Antibody variants against an actinomycete polyketide cyclase family protein

The surface this antibody Fv covered was made mostly of loops and strands, with exposed leucines and a tyrosine lying among acidic and basic side chains. It belonged to a polyketide cyclase/dehydrase and lipid transport protein from Actinomycetes, possibly just one domain of it. All structures and binding effects here were computed, not measured.

Target: MLDLRCELDDAGVNAATSVRTLNGDGIVAWADSLAESFYGWDGLRSWQSLDHDLRIDATHDGRGHVSLRFAIRGPRGYEPEAWEASVVVTLDSGEDMRRLVAELTELVS

Starting design: VH: QITLKESGPTLVKPTQTLTLTCTFSGFSLSTDGVHISWIRQPPGKALEWLALINGNDNKENNPSLKSRLTVTKDTSKNQVVLTMTNMDPVDTATYYCARVHHSDILDYWGQGTLVTVSS VL: DIQMTQSPSSLSTSVGDRVTITCRASQGISDYLAWYQQKPGKAPKLLIYEASKLESGVASRFSGSGSGTDFTFTISSLQPEDVATYFCQQSYDYPATFGQGTKLEIK

Here is the predicted structure of the unmutated complex.
Amino acid sequence: MLDLRCELDDAGVNAATSVRTLNGDGIVAWADSLAESFYGWDGLRSWQSLDHDLRIDATHDGRGHVSLRFAIRGPRGYEPEAWEASVVVTLDSGEDMRRLVAELTELVS
Amino acid sequence: QITLKESGPTLVKPTQTLTLTCTFSGFSLSTDGVHISWIRQPPGKALEWLALINGNDNKENNPSLKSRLTVTKDTSKNQVVLTMTNMDPVDTATYYCARVHHSDILDYWGQGTLVTVSS
Amino acid sequence: DIQMTQSPSSLSTSVGDRVTITCRASQGISDYLAWYQQKPGKAPKLLIYEASKLESGVASRFSGSGSGTDFTFTISSLQPEDVATYFCQQSYDYPATFGQGTKLEIK
């Protein structure tokens, strides 16, 4: 198991949870597939952690931007009564996405 | 109605490869937080966890058996397959597949299949 | 690997008695602990998860408590159908590991 701390901090939103993963739950390979899709994709691509503590939804505008919606749940993300919070981050489809993959690779090593 | 059932050979000779299929219904591996685990129980002994797999191809094998175990899935057929190489008489056990709802809650089990390893 | 030490290994008592079984982890496992009932020739049945939460459809005479390394499973008033072997299981880290079991019988 690899446990990660995930914090969301955006204008009026401040939330954190512990994200339990099975060796990162394939987040690096998933993020890499997004970065490799430089020119875009249709619809929603999603990843989520083992216990649903973290979900990431990705869309591409076809104009060089990737929007990532980070949603966390706690204290146990799979419980019906879990709280949820989310923020959206927009990244450049090239440089920022490759940097994200590199940072995620370092994190789950 | 959630069900799981193990199928495969009940008698295996030493050194052979065991292949077991878990067929399940009433849920899909595409369901969030769902895994299938394989567990075995030698006669009169404690349960031993073997491996798991989920719909996102996340896998884990028991380190004590690591290179002997392979777990694969066919989501469209609602099946998970366990392969265990180089069987030995000490591997004689009842083999179960079970649904893991989120990490580690084994809420539904198959009835198990006894696999005997002898010459 | 996290070892689970379960006690007692067997227990014989009367219908209506309170039953207590303990489980100790070789390291802290928070509340990642489940209890199962297994009758001869049958698969285990989940009774308690997250150390103290009762699985849906399980009788209220079953309960669990504890956190960290020391856990207790209780049957408040033993019934004839409770004759079985009981196991704890940690789910804190892989490989998931089980206690050796407590065989419960009626006098």
């Amino acid at each position: 198991m690899l446990d990660l701390r995930c914090e969301l901090d955006d204008a009026g939103v401040n939330a954190a949870t512990s994200v339990r993963t099975l060796n990162g739950d394939g987040i690096v390979a998933w993020a890499d597939s997004l970065a490799e899709s430089f020119y875009g994709w249709d619809g929603l691509r999603s990843w989520q952690s083992l216990d649903h503590d973290l979900r990431i939804d990705a869309t591409h505008d076809g104009r060089g931007h990737v929007s990532l919606r980070f949603a966390i749940r706690g204290p146990r993300g799979y419980e019906p009564e879990a709280w949820e919070a989310s923020v959206v981050v927009t990244l450049d489809s090239g440089e920022d996405m490759r940097r994200l993959v590199a940072e995620l690779t370092e994190l789950v090593s | 109605q959630i069900t799981l059932k193990e199928s495969g050979p009940t008698l295996v000779k030493p050194t052979q490869t065991l292949t077991l299929t878990c067929t399940f219904s009433g849920f899909s591996l595409s369901t969030d937080g769902v895994h299938i685990s394989w567990i075995r129980q030698p006669p009169g002994k404690a349960l031993e966890w073997l491996a798991l797999i989920n719909g996102n191809d996340n896998k884990e094998n028991n380190p004590s058996l690591k290179s002997r175990l392979t777990v694969t899935k066919d989501t469209s057929k609602n099946q998970v397959v366990l392969t265990m190489t180089n069987m030995d008489p000490v591997d004689t056990a009842t083999y179960y597949c079970a649904r893991v709802h989120h990490s580690d809650i084994l809420d539904y089990w198959g009835q198990g299949t006894l696999v005997t390893v002898s010459s | 690997d996290i070892q689970m030490t379960q006690s007692p290994s067997s227990l014989s008592t009367s219908v209506g008695d309170r039953v207590t079984i303990t489980c100790r982890a070789s390291q802290g496992i928070s509340d990642y602990l489940a209890w199962y009932q297994q009758k001869p020739g049958k698969a285990p049945k989940l009774l308690i998860y997250e150390a103290s939460k009762l699985e849906s459809g399980v009788a209220s005479r079953f309960s669990g408590s504890g956190s960290g390394t020391d856990f207790t499973f209780t049957i408040s008033s033993l019934q004839p159908e409770d004759v079985a072997t009981y196991f704890c299981q940690q789910s804190y880290d892989y490989p998931a590991t089980f206690g050796q079991g407590t065989k419960l019988e009626i006098k």

Numbering runs sequentially along each chain and follows no antibody scheme. Antibody residues are marked heavy or light.

1. The first swap was heavy Ser103 to Ile, in CDR-H3. The serine lay against target Leu50 and hydrogen-bonded to target Asp51 through both backbone and side chain. The mutant underperformed the starting design in silico. It gave no reliable pose, but isoleucine has no hydroxyl to offer the aspartate, which may have been the cost.

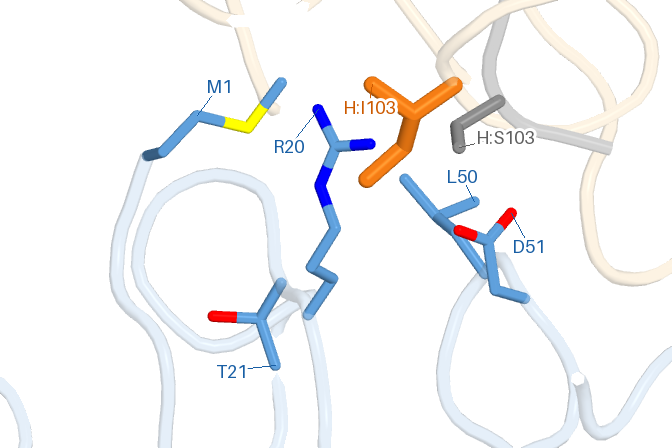
Heavy Ser103 to Ile, with the old side chain gray, the new one orange, and target residues including Leu50 and Asp51 blue. In every panel, a dashed line is a polar contact in that particular model; some don't hold up in repeat predictions, and the text doesn't count them.

2. Next door, heavy His102 to Asp replaced a ring that rested on target Tyr78. The predicted effect was negative. The complex could not be modelled with confidence, though a short carboxylate would plausibly be a poor partner for an aromatic face.

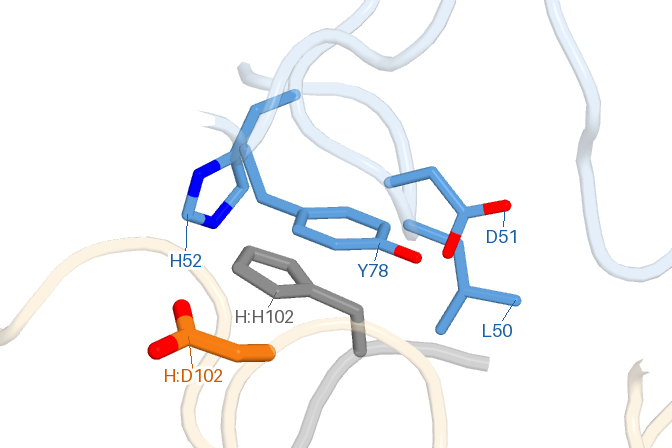
Heavy His102 to Asp, with target Leu50, Asp51, His52 and Tyr78.

3. Heavy Ser103 to Lys put a positive charge in place of the hydroxyl that bonded to target Asp51. This mutant was expected to be a weaker binder than the start. Its placement was uncertain, but opposite charge alone evidently did not suffice, perhaps because lysine was too long for the space.

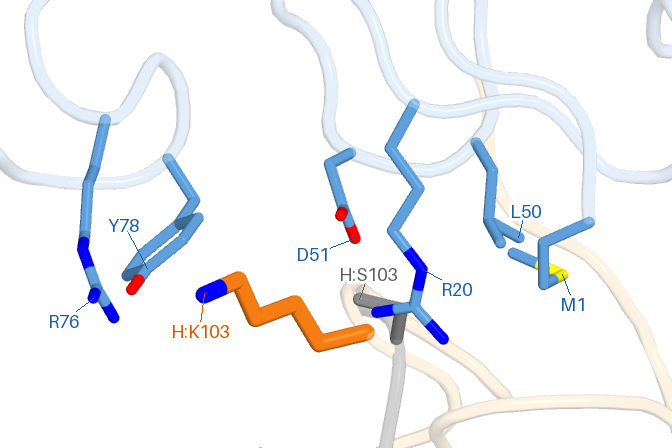
Heavy Ser103 to Lys, among target residues including Arg20, Asp51 and Arg76.

4. In CDR-H2, heavy Asn58 to Lys changed a residue that sat against target Asp25. The swap was predicted to destabilize the complex. A salt bridge might have seemed likely, and without a trustworthy pose the loss went unexplained.

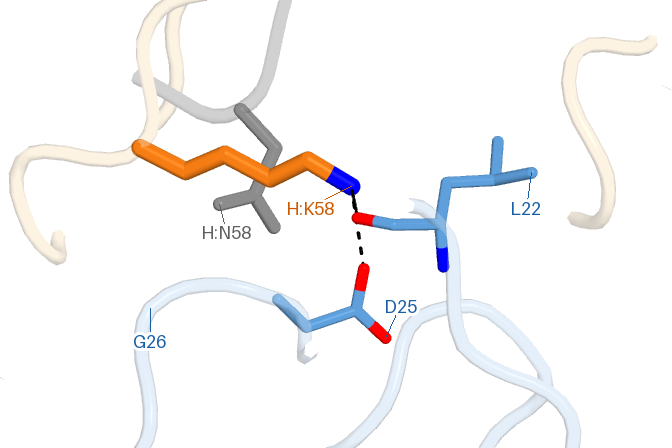
Heavy Asn58 to Lys, beside target Leu22, Asp25 and Gly26.

5. Light Asp93 to Arg reversed the charge of a CDR-L3 residue that hydrogen-bonded to the backbone of target Met1. It was predicted to be damaging, so the start remained the best design so far. No dependable structure emerged, but arginine presumably could not replace the carboxylate as a hydrogen-bond acceptor.

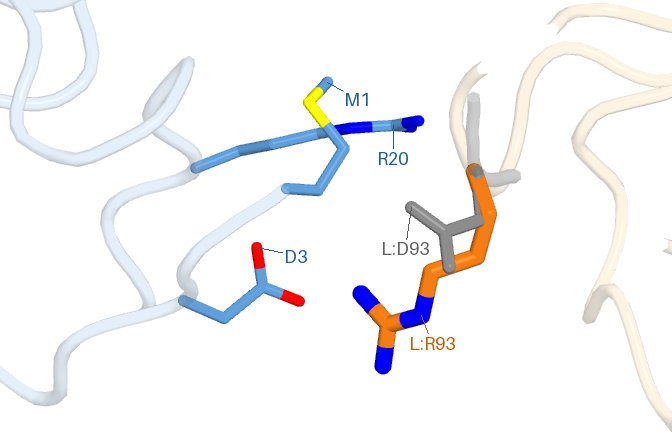
Light Asp93 to Arg, laid onto the earlier design's pose, with target Met1, Asp3 and Arg20.

6. In the same loop, light Ser91 to Tyr enlarged a residue whose backbone hydrogen-bonded to target Arg20. The mutant outperformed the start in silico and became the best design so far. The backbone bond persisted, the ring found no new target partner, and heavy His35 eased away from target Leu50. These contacts did not explain the gain, although the ring may have braced the antibody's own loops.

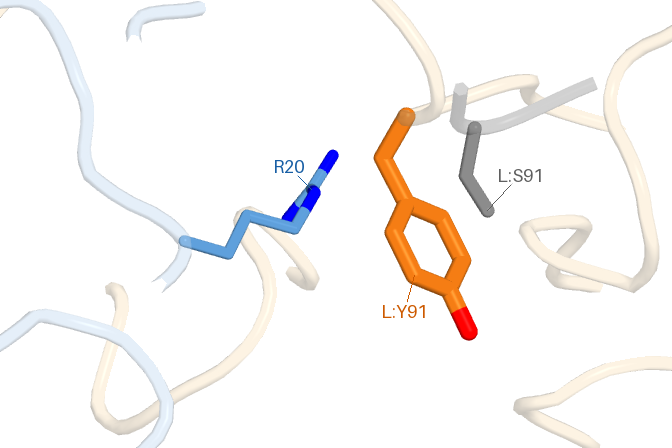
Light Ser91 to Tyr, with target Arg20.

7. With light Tyr91 carried forward, heavy Val100 to Ile lengthened a CDR-H3 residue that had no consistent contact with the target. The swap was predicted to be tolerated, without benefit, and was not kept. The isoleucine only grazed target Leu50, probably burying too little surface to matter.

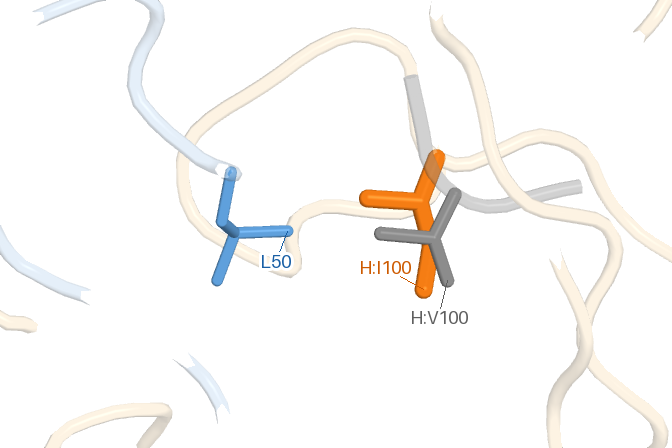
Heavy Val100 to Ile, near target Leu50.

8. Heavy Ser103 to Ile came up again in the new background, where the serine still held target Asp51 by backbone and hydroxyl. The predicted effect was strongly negative. Once more there was no reliable pose; the lost hydroxyl and the branched, nonpolar bulk beside a carboxylate were both plausible causes.

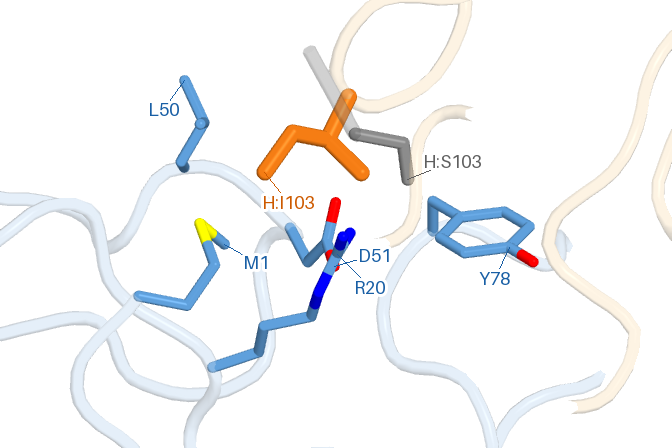
Heavy Ser103 to Ile, with target residues including Arg20, Leu50 and Asp51.

9. Light Lys53 to Tyr, in CDR-L2, exchanged a side chain that lay along target Glu79 and formed a salt bridge with it. In silico, the mutant underperformed the best design so far. Its geometry remained unsettled, but losing the positive charge would remove that bridge and might leave the repulsion between light Glu50 and target Glu79 uncompensated.

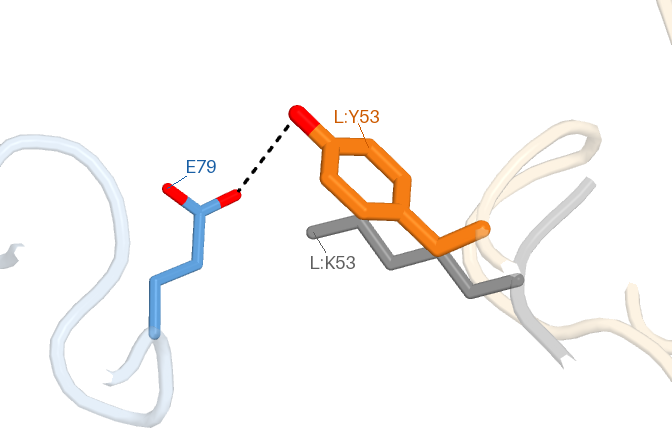
Light Lys53 to Tyr, with target Glu79.

10. Heavy Asp32 to Asn neutralized a CDR-H1 residue that only brushed target Gln48. Predicted binding was essentially unchanged, and the aspartate stayed. The asparagine settled against target Ser46, suggesting that a similarly sized polar group served about as well in this background.

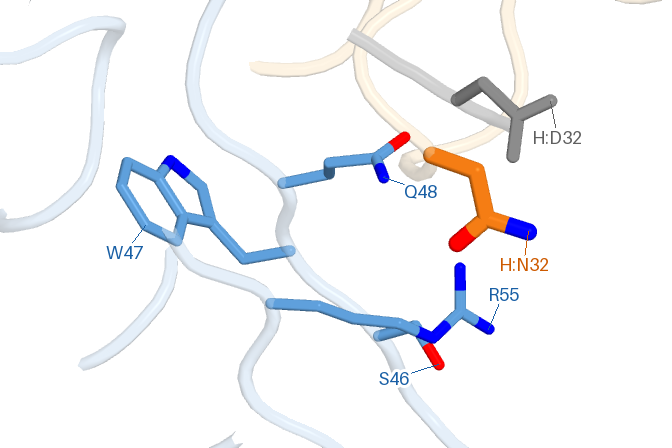
Heavy Asp32 to Asn, alongside target Ser46, Trp47, Gln48 and Arg55.

11. Light Asp93 to Leu put a hydrocarbon where the carboxylate bonded to the backbone of target Met1. The mutant was expected to be a much weaker binder, and it could not be placed confidently. Like arginine, leucine cannot accept that hydrogen bond through its side chain, which could account for both results.

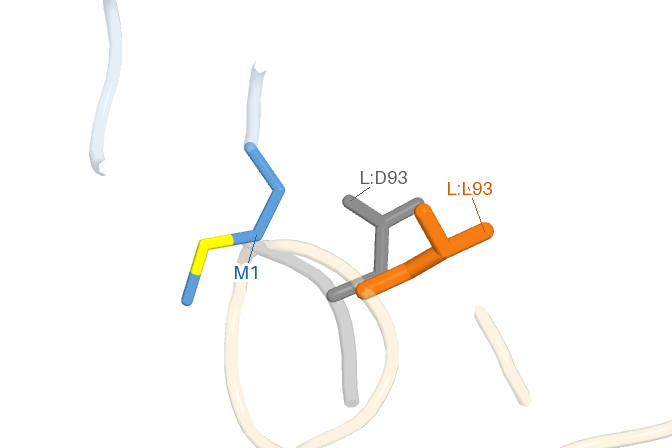
Light Asp93 to Leu, with target Met1.

12. In CDR-L1, light Tyr32 to Arg replaced a ring that leaned on target Arg20. This was predicted to be severely damaging. There was no convincing pose to inspect, but in this background an added positive charge near the target's arginine may have been hard to accommodate.

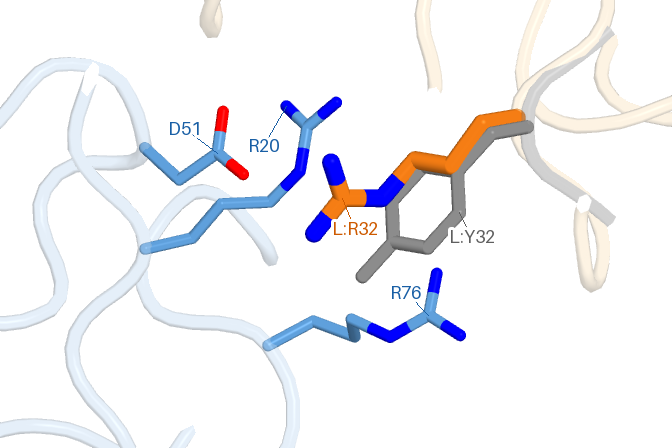
Light Tyr32 to Arg, superimposed on the earlier design's pose, with target Arg20, Asp51 and Arg76.

13. Heavy Ser103 to His offered target Asp51 a polar ring in place of its hydroxyl partner. The swap was predicted to destabilize the complex greatly, and the binding mode was uncertain. Histidine can donate a hydrogen bond, so taken with isoleucine and lysine it pointed to size as the likely shared problem.

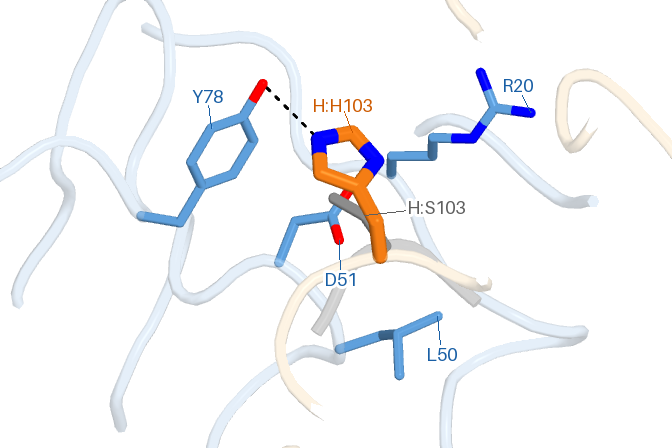
Heavy Ser103 to His, with target Arg20, Leu50, Asp51 and Tyr78.

14. Heavy Asp104 to Leu changed a CDR-H3 residue that lay against target Leu50. The mutant outperformed the best design so far by a wide margin in silico and took its place. The leucine kept that contact, while heavy Ser103 gained a hydrogen bond to target Arg20 and a backbone-to-backbone bond with target Leu50. Pairing leucine with leucine probably avoided the cost of stripping water from a carboxylate and let the loop sit more snugly.

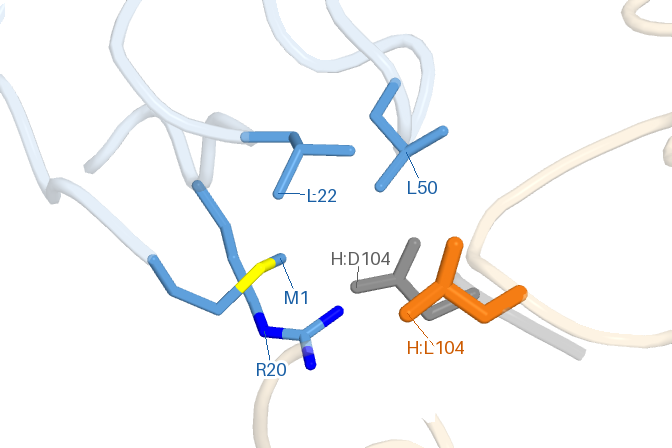
Heavy Asp104 to Leu, among target Met1, Arg20, Leu22 and Leu50.

15. With heavy Leu104 now included, light Tyr91 to Glu revisited a position that bonded to target Arg20 through its backbone. The predicted effect was negative, and tyrosine was retained. The backbone bond survived, but heavy Leu104 shifted from target Leu50 to Met1, and heavy Ser103 lost its backbone bond to target Leu50. Heavy Asn58 gained contacts with target Asp25 and Gly26, apparently too little to compensate. The pattern fitted an indirect role for the tyrosine in supporting CDR-H3.

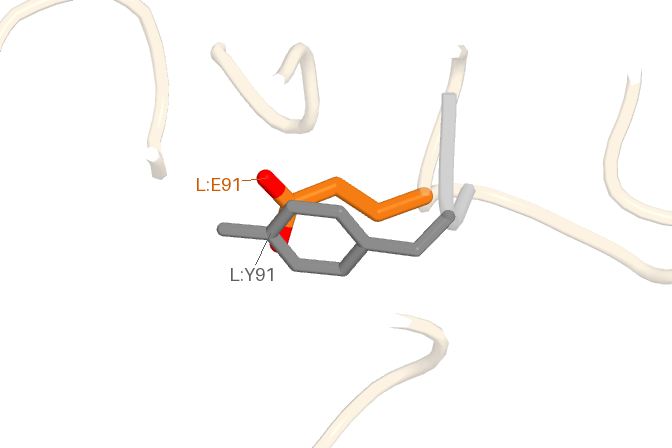
Light Tyr91 to Glu, with no target residue near enough to be drawn.

16. Light Tyr32 to Arg returned, again replacing the ring that rested on target Arg20. This time it was predicted to be tolerated, though it brought no gain and was dropped. The arginine lay against target Arg20 and formed a salt bridge with target Asp51, perhaps offsetting its closeness to the positive charges of target Arg20 and Arg76. Heavy Ser103 lost its bond to target Arg20. Only heavy Leu104 distinguished this mutant from the twelfth, so a better-anchored CDR-H3 may have made the interface more forgiving.

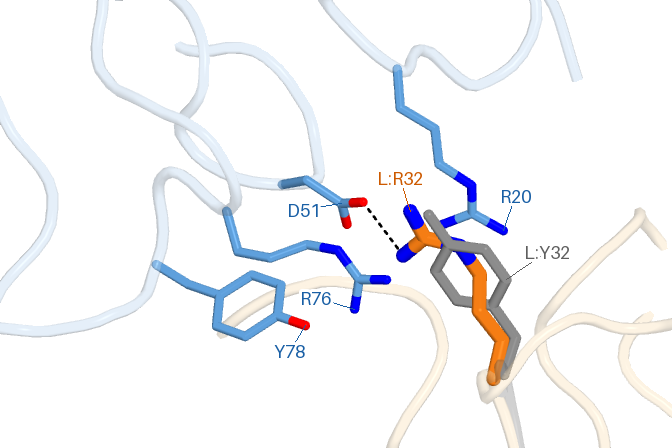
Light Tyr32 to Arg, with target Arg20, Asp51, Arg76 and Tyr78.

17. Light Tyr92 to Arg altered another CDR-L3 residue whose backbone bonded to target Arg20. The predicted effect was neutral, and the tyrosine stayed. The arginine preserved the backbone bond and made a salt bridge with target Asp3, but its charge sat near target Arg20, and light Asp93 let go of target Met1. Gains and losses seemed to cancel.

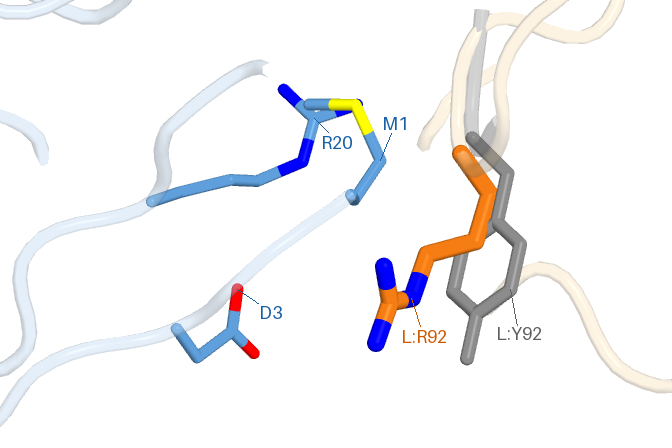
Light Tyr92 to Arg, near target Met1, Asp3 and Arg20.

18. Heavy His35 to Tyr extended a CDR-H1 side chain that scarcely reached target Leu50. The swap was predicted to be advantageous and was kept. The tyrosine packed against target Leu22 and Leu50 and hydrogen-bonded to target Asp25, so it probably suited both the nonpolar patch and its acidic edge. Heavy Asp32 also gained contact with target Trp47, heavy Asn54 with the backbone of target Asp25, and heavy Asn56 with target Gly26. In exchange, heavy Ser103 lost its bonds to target Arg20 and Leu50, and light Asp93 its bond to target Met1.

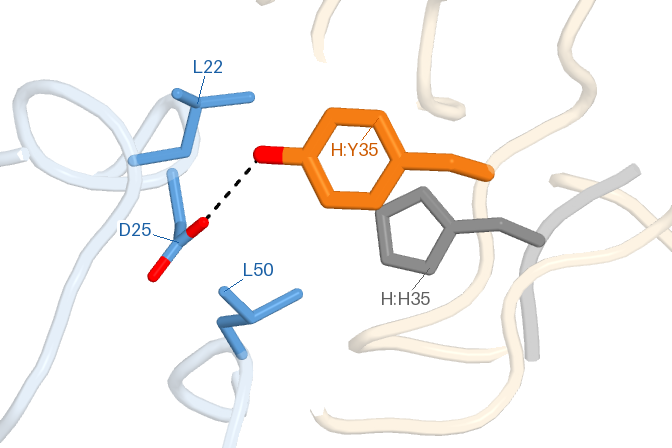
Heavy His35 to Tyr, with target Leu22, Asp25 and Leu50.

That last mutant was the best overall, combining light Ser91 to Tyr, heavy Asp104 to Leu and heavy His35 to Tyr. Its interface was modelled with confidence, and it was expected to be a far stronger binder than the start.

Final design: VH: QITLKESGPTLVKPTQTLTLTCTFSGFSLSTDGVYISWIRQPPGKALEWLALINGNDNKENNPSLKSRLTVTKDTSKNQVVLTMTNMDPVDTATYYCARVHHSLILDYWGQGTLVTVSS VL: DIQMTQSPSSLSTSVGDRVTITCRASQGISDYLAWYQQKPGKAPKLLIYEASKLESGVASRFSGSGSGTDFTFTISSLQPEDVATYFCQQYYDYPATFGQGTKLEIK

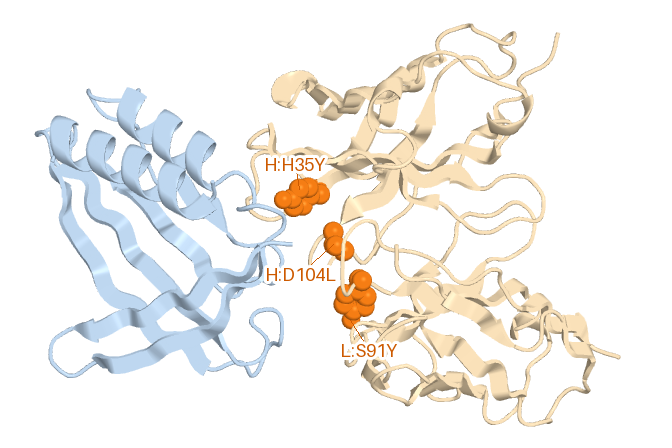
The whole final complex, with the target pale blue, the antibody pale orange, and side chains that differ from the start as orange spheres.

Against this target, the predictions favored nonpolar cover for the patch formed by its Met1, Leu22 and Leu50. Leucine at heavy 104 brought the largest gain, and tyrosine at heavy 35 added a ring with a hydroxyl for target Asp25. They also preferred tyrosine to serine or glutamate at light 91, although that residue met target Arg20 only through its backbone.

Around this patch, the predictions favored a small hydroxyl-bearing serine at heavy 103 for target Asp51, a ring at heavy 102 against target Tyr78, and a positive charge at light 53 for target Glu79. Asparagine was preferred to lysine at heavy 58. Aspartate was preferred at light 93 when tested, though its hydrogen bond was absent from the final model. Light Asp31 and Glu50 formed salt bridges with target Arg76 but were never varied. The changes to avoid were bulk at heavy 103, a carboxylate at heavy 102 or 104, and reliance on added lysines or arginines, which never improved predicted binding even when they found a salt bridge.